Client: What surface of the target does this binder cover?

Consultant: An arginine-rich helical face and nearby loops of an RNA polymerase sigma-70 region 2 domain-containing protein from Bacillota. Every structure and binding effect we discuss is computed, not measured.

Client: Here is the target: MDDIRLLEILDSSPSDGMELLKSLYDEPVRLAAAQRLNSAKDVQACVQETFADFYIQRKQFDPSKGSLRGYLITISTRKAIRRWRIFRRKLPDTQDSFR

And the starting minibinder, 83 residues long: PNKYMSPLERIVLKMSDKELYRQSKALYRYIRKKGLYDSPEVRRKVRVFRRLIRKLERGEKLSDDEWDALYNLYVDLHNVYVG

The two are predicted to dock like this:
Amino acid sequence: MDDIRLLEILDSSPSDGMELLKSLYDEPVRLAAAQRLNSAKDVQACVQETFADFYIQRKQFDPSKGSLRGYLITISTRKAIRRWRIFRRKLPDTQDSFR
Amino acid sequence: PNKYMSPLERIVLKMSDKELYRQSKALYRYIRKKGLYDSPEVRRKVRVFRRLIRKLERGEKLSDDEWDALYNLYVDLHNVYVG
């Protein structure tokens, strides 16, 4: 599937475009999230947020800078790291390090 | 190659909260010496950056959203002032 064609579908038929996007990219987005996140629930939440964020910000995607696959993996990676930080802040060792 | 994440951002995303705080203080000292840009957007980012750093200096806890803001502001302001 051509990245530009998928963006056109997202603009003309958002629900169809999002279904197609998820069918094509769920696995690489999920694998990127799983690099940092240990629970299936957290991975699934990260995946869902990745696709939602992409839709909201889709005009910022520039196909001349790289592939849509790489862009989505990048969003997923950022979200996974942020979720991992939140988990780490709940651990006792990290709460007393800021004197 | 994935060009959507800069080398700086990759480094910053791996920082612990403590390391980010330490690096943010150093960047803020640098910004004060160099002076503020005329851009209203940059001035607003510096104001928020300072406020978050001062909360941590006072021993206050940042929310998860405030931590996210600090990570993002560090990258943005580092790009503006340091390159």

Call the best design so far the reference. Binder D17, in helix 2, forms a salt bridge with target R89. Gain, loss or no change from D17S?

Consultant: A large predicted loss. Serine only grazes target R88 and R89. New polar contacts appear elsewhere, but binder K14 also nears the like charge of target R36. Losing the negative charge beside R89 is the likely cost.

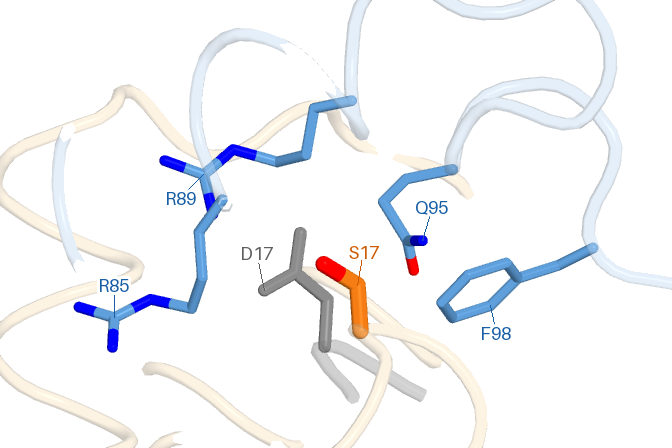
D17S, with the old side chain gray, the new one orange, and target R85, R89, Q95 and F98 blue. The close-ups each come from a single predicted structure, whose polar contacts are dashed; only those that persist from model to model count as bonds in the text.

Client: In the binder's opening loop, K3 brushes target K65. Binder Y4 lies against target F61, K65, G66, G70, Y71 and T74, and hydrogen-bonds to D62, G66 and R78. Is K3E with Y4I an upgrade?

Consultant: No, a steep predicted downgrade. E3 finds no steady partner, I4 just skims target G70 and T74, and binder N2 loses its hydrogen bond to T74. Removing tyrosine's ring and hydroxyl probably hurts, though the two mutations aren't separated.

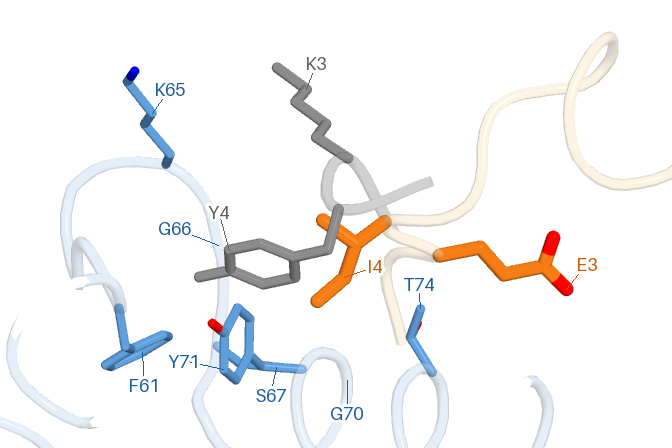
Y4I and K3E, with target residues including K65, G66, Y71 and T74.

Client: In helix 4, the binder's own Y71 leans on and hydrogen-bonds to target R85, while binder N72 has no steady contact. Would Y71F with N72Q strengthen the grip?

Consultant: No, the predicted grip is far weaker, and the binder can't be placed reliably. Phenylalanine lacks the hydroxyl that could bond to R85, a plausible cause, but N72Q may contribute.

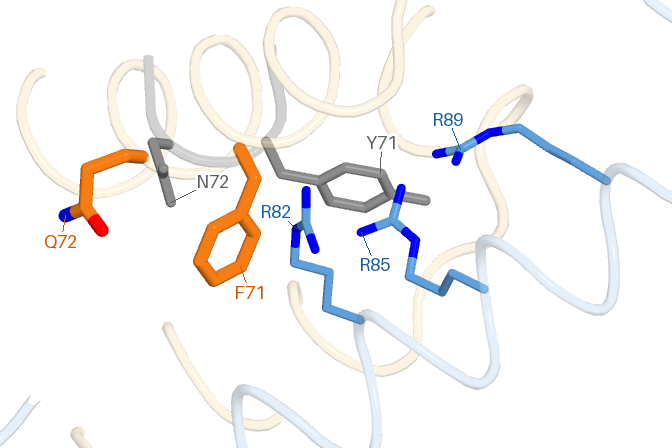
Y71F and N72Q, with target R82, R85 and R89.

Client: Binder M5, in the opening loop, touches target T74, and L20, in binder helix 2, has no lasting contact. Would you expect M5F with L20V to help engagement?

Consultant: No, predicted engagement seems unaffected. F5 spreads across target T74, T77 and R78, while V20 stays uninvolved. The broader contact brings no net benefit in this pairing.

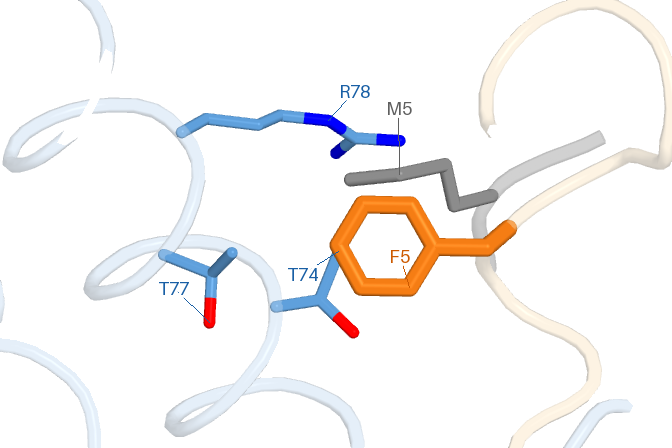
M5F, with target T74, T77 and R78.

Client: Binder N72 has no regular target partner. Gain, loss or no change from N72D?

Consultant: Essentially no predicted change, so the starting design remains the reference. D72 forms a salt bridge with target R82, but the cost of shedding water may cancel the attraction.

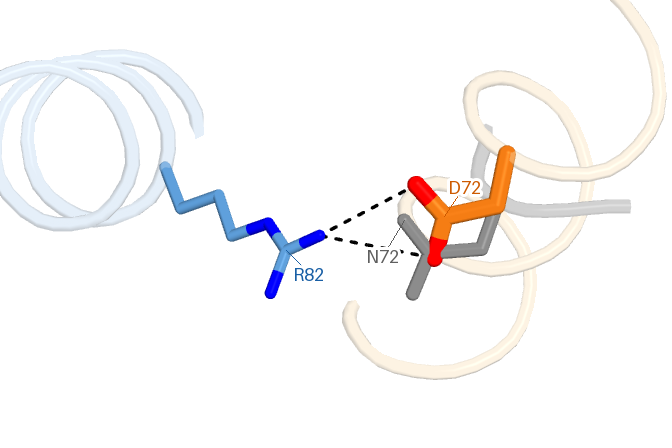
N72D, with target R82.

Client: At the binder's tip, P1 holds nothing steadily and K3 only brushes target K65. Is P1S with K3P an upgrade?

Consultant: Yes, a predicted upgrade, and both carry forward into the new reference. S1 stays free, while P3 rests against target K65 and hydrogen-bonds to it through the backbone. Proline may stiffen the loop and relieve repulsion between lysines, though neither mutation can be credited alone.

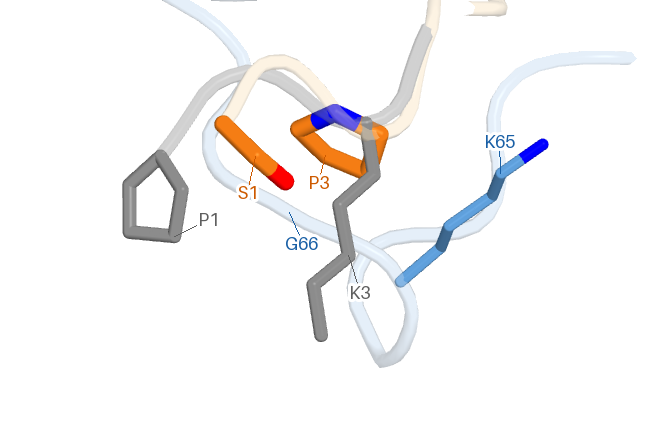
K3P and P1S, with target K65 and G66.

Client: Binder G59, in a loop, grazes target R99, and binder Y71 holds target R85. Would G59Y with Y71K strengthen the grip?

Consultant: No, the modelled grip weakens sharply, with no dependable bound arrangement. Lysine would put positive charge beside R85, though replacing a loop glycine could also hurt. Both designs that replace binder Y71 fare badly, but neither isolates it.

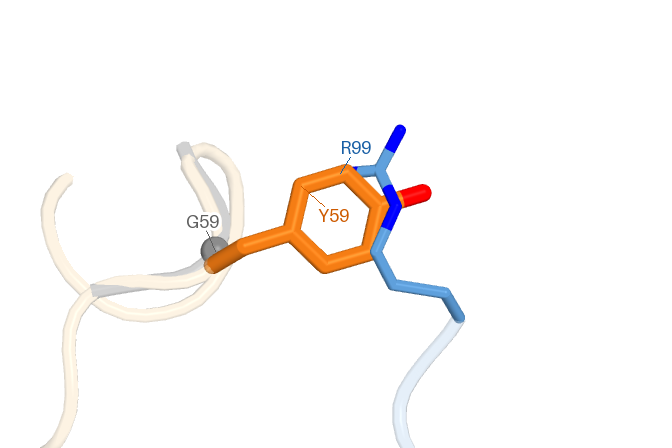
G59Y laid onto the earlier design's pose, with target R99.

Client: Binder D64, in helix 4, contacts target I86 and forms a salt bridge with R89. Should D64G help engagement?

Consultant: No, it is expected to hinder it greatly, and the binder's placement becomes uncertain. Glycine removes the charge and side-chain contact and may loosen the helix. Any of these could matter.

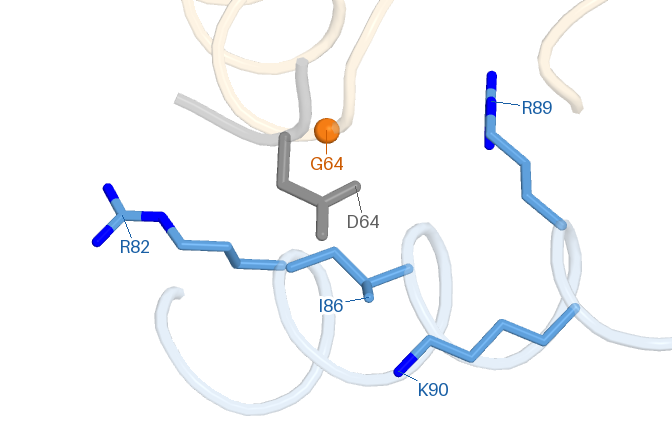
D64G, with target R82, I86, R89 and K90.

Client: Binder R10, in helix 1, has no stable target contact. Gain, loss or no change from R10E?

Consultant: No real change is predicted. E10 finds no partner either, suggesting that negative charge needs specific placement, even against so many arginines.

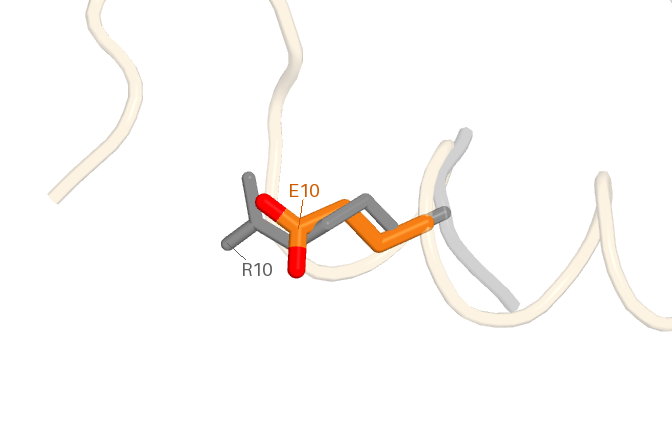
R10E, with no target residue close enough to draw.

Client: Binder E57, in helix 3, also lacks a steady contact. Is E57K an upgrade?

Consultant: No, a sideways move in predicted binding. K57 only glances off target R99, probably too lightly for the like charges to matter.

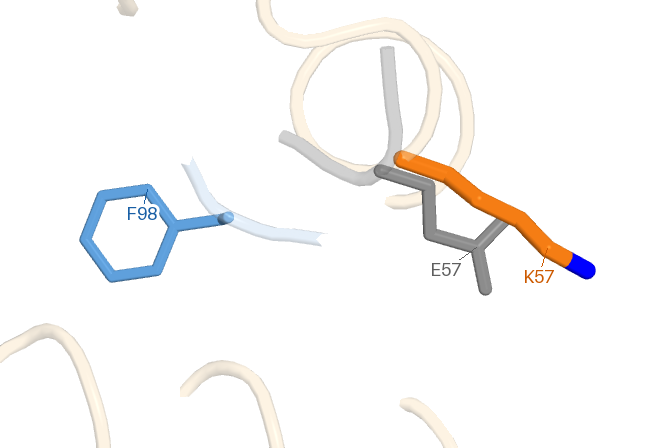
E57K, with target F98.

Client: Binder D68, in helix 4, sits against target R82. Would D68E strengthen the grip?

Consultant: No, computed binding stays roughly where it was. The longer glutamate keeps the contact and adds a salt bridge with R82. Aspartate may already supply much of that attraction.

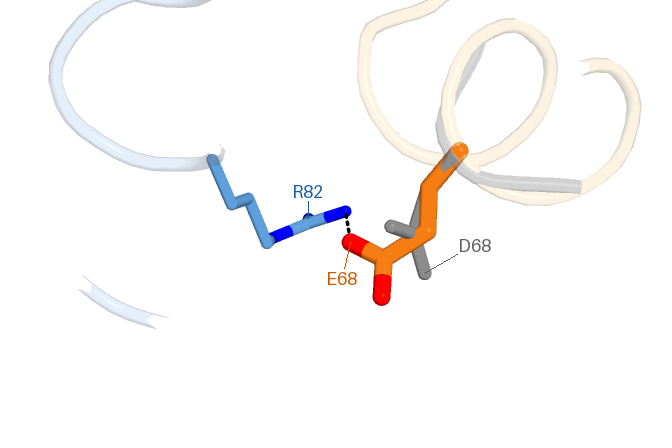
D68E, with target R82.

Client: Binder W67, in helix 4, presses against target R89 and F98. Would you expect W67D to help?

Consultant: No, predicted engagement suffers badly, and no trustworthy placement emerges. Aspartate could attract arginine, but it probably can't replace a broad ring lying against both arginine and phenylalanine.

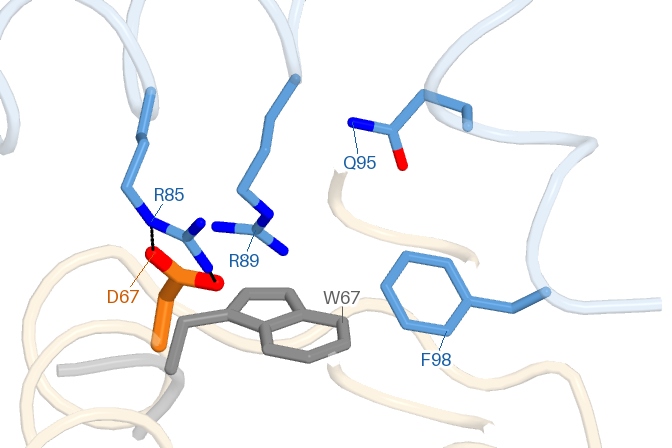
W67D, with target R85, R89, Q95 and F98.

Client: Binder L8, in helix 1, makes no sustained target contact. Gain, loss or no change from L8I?

Consultant: A predicted gain, so L8I joins the reference. I8 has no steady contact either, but binder V12 gains a backbone hydrogen bond to target R85, while binder M5 leaves target T74. The differently branched side chain may nudge the helix, though the contacts don't fully explain the gain.

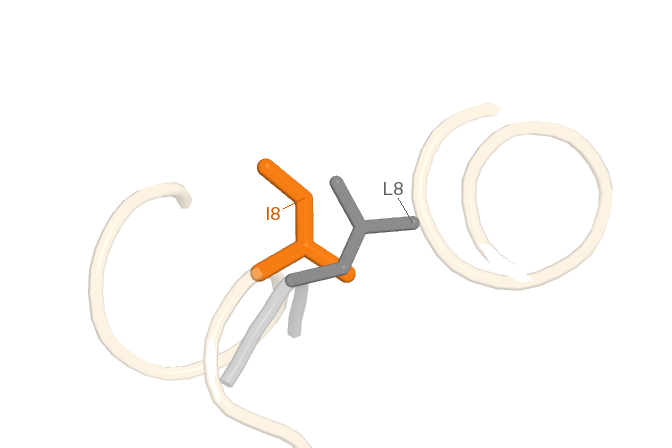
L8I, with no target residue near enough to show.

Client: Neither K14, in binder helix 1, nor Y37, in a binder loop, holds the target steadily. Is K14G with Y37G an upgrade?

Consultant: No, the prediction is a sideways move. Neither glycine gains a contact, and both side chains appear dispensable at the interface.

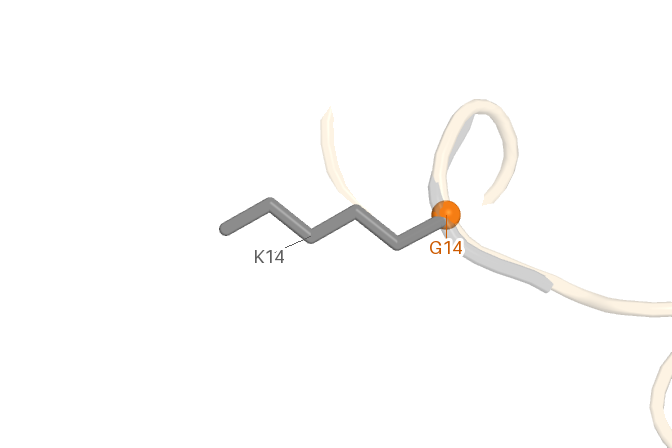
K14G, with no target residue within drawing range.

Client: Binder R22, in helix 2, has no consistent target partner. Would R22Y strengthen the grip?

Consultant: No, modelled binding stays about level. Y22 hydrogen-bonds to the backbone of target F98, but that may merely replace a bond to water.

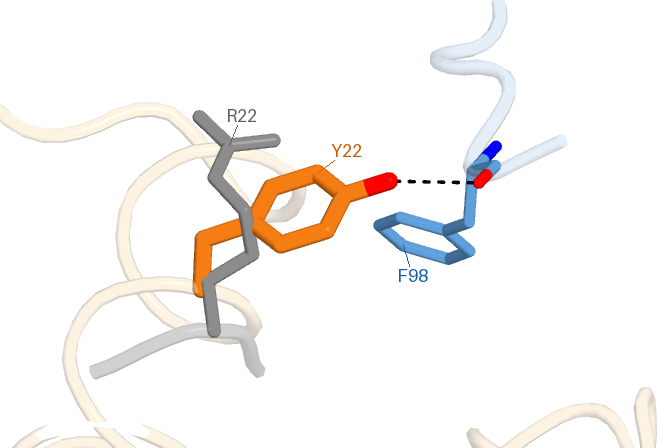
R22Y, with target F98.

Client: Binder D38 sits in a loop without lasting target contact. Should D38S help engagement?

Consultant: No, engagement looks unaffected in the prediction. Serine is equally uninvolved, which probably explains the indifference.

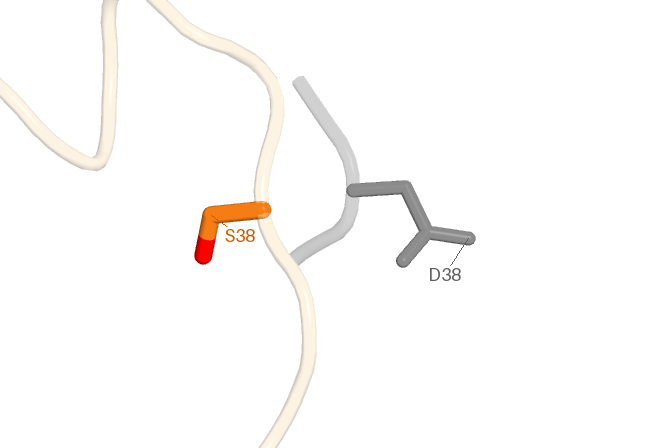
D38S, with no target residue close enough to draw.

Client: In the reference, binder Y4 nestles against target G66, G70, Y71 and T74. It hydrogen-bonds to the backbones of G66 and S67, and through its own backbone to R78. Gain, loss or no change from Y4R?

Consultant: A predicted loss. R4 keeps no steady contact and the binder shifts. Its P3 meets target Y71 and its M5 meets target T77, but its N2 loses the bond to target T74. Neither arginine nor the earlier isoleucine reproduces tyrosine's contacts, suggesting that this site suits a ring with a polar tip.

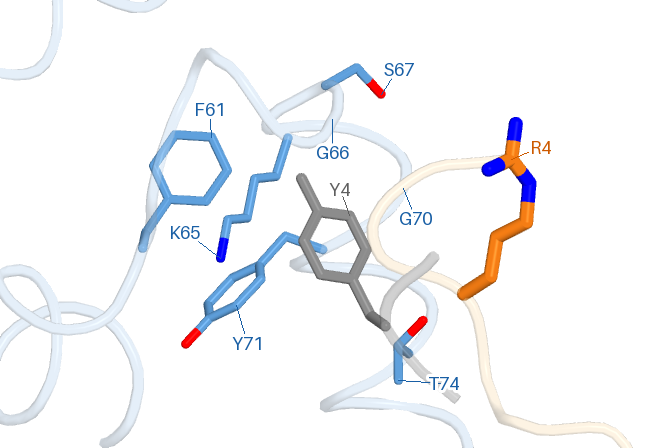
Y4R, with target residues including G66, S67, G70, Y71 and T74.

Client: Binder D38 and N72 both lack steady target contacts. Is combining D38S and N72D an upgrade?

Consultant: No, it is predicted to be a sideways move, like each alone. S38 stays free, and D72 again pairs with target R82 without evident benefit.

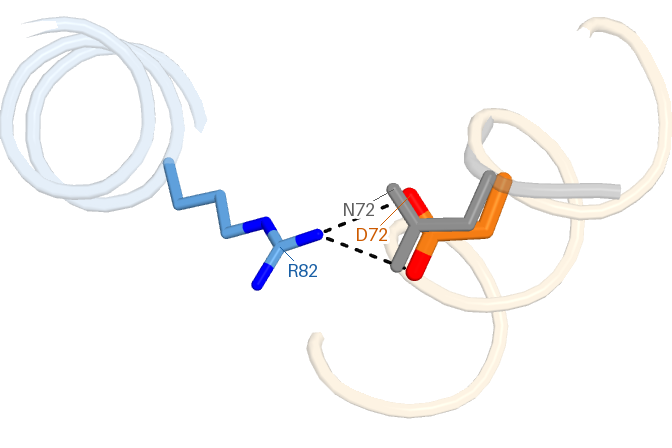
N72D, with target R82.

Client: Which design comes out best overall?

Consultant: The one carrying P1S, K3P and L8I. Its interface is confidently modelled, and it is predicted to bind better than the start: SNPYMSPIERIVLKMSDKELYRQSKALYRYIRKKGLYDSPEVRRKVRVFRRLIRKLERGEKLSDDEWDALYNLYVDLHNVYVG

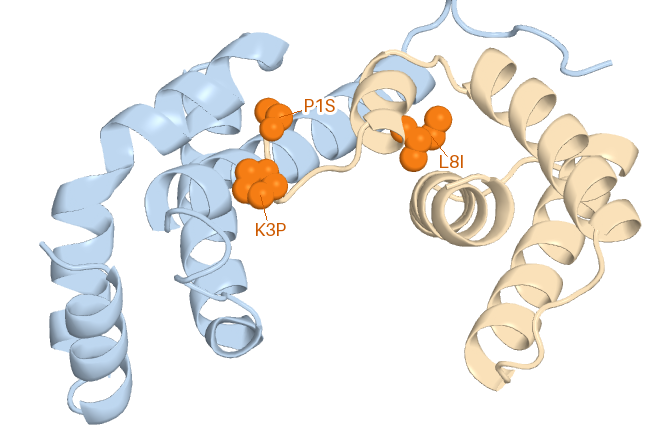
The whole final complex, with the target pale blue, the binder pale orange, and side chains that differ from the start as orange spheres.

Client: So what does this target want from a binder?

Consultant: The predictions favor well-placed aromatic and acidic side chains. Binder Y4 fits the patch around target G66, G70 and T74, and binder W67 spans target R89 and F98. Binder D17 and D64 both pair with target R89. Binder Y71 seems worth keeping against target R85, though that evidence comes from double mutations.

Around these, binder E9 and D68 pair with target R78 and R82, respectively, the backbones of binder V12 and L13 bond to target R85, and binder K18, Y21 and L56 gather around target F98. The predictions also favor S1 together with P3 at the binder's tip, and isoleucine at position 8.

They argue against stripping the acids beside target R89 or trading the contacting rings for charged or smaller side chains. Extra salt bridges to target R82 and charge reversals outside the main interface bring no clear predicted gain.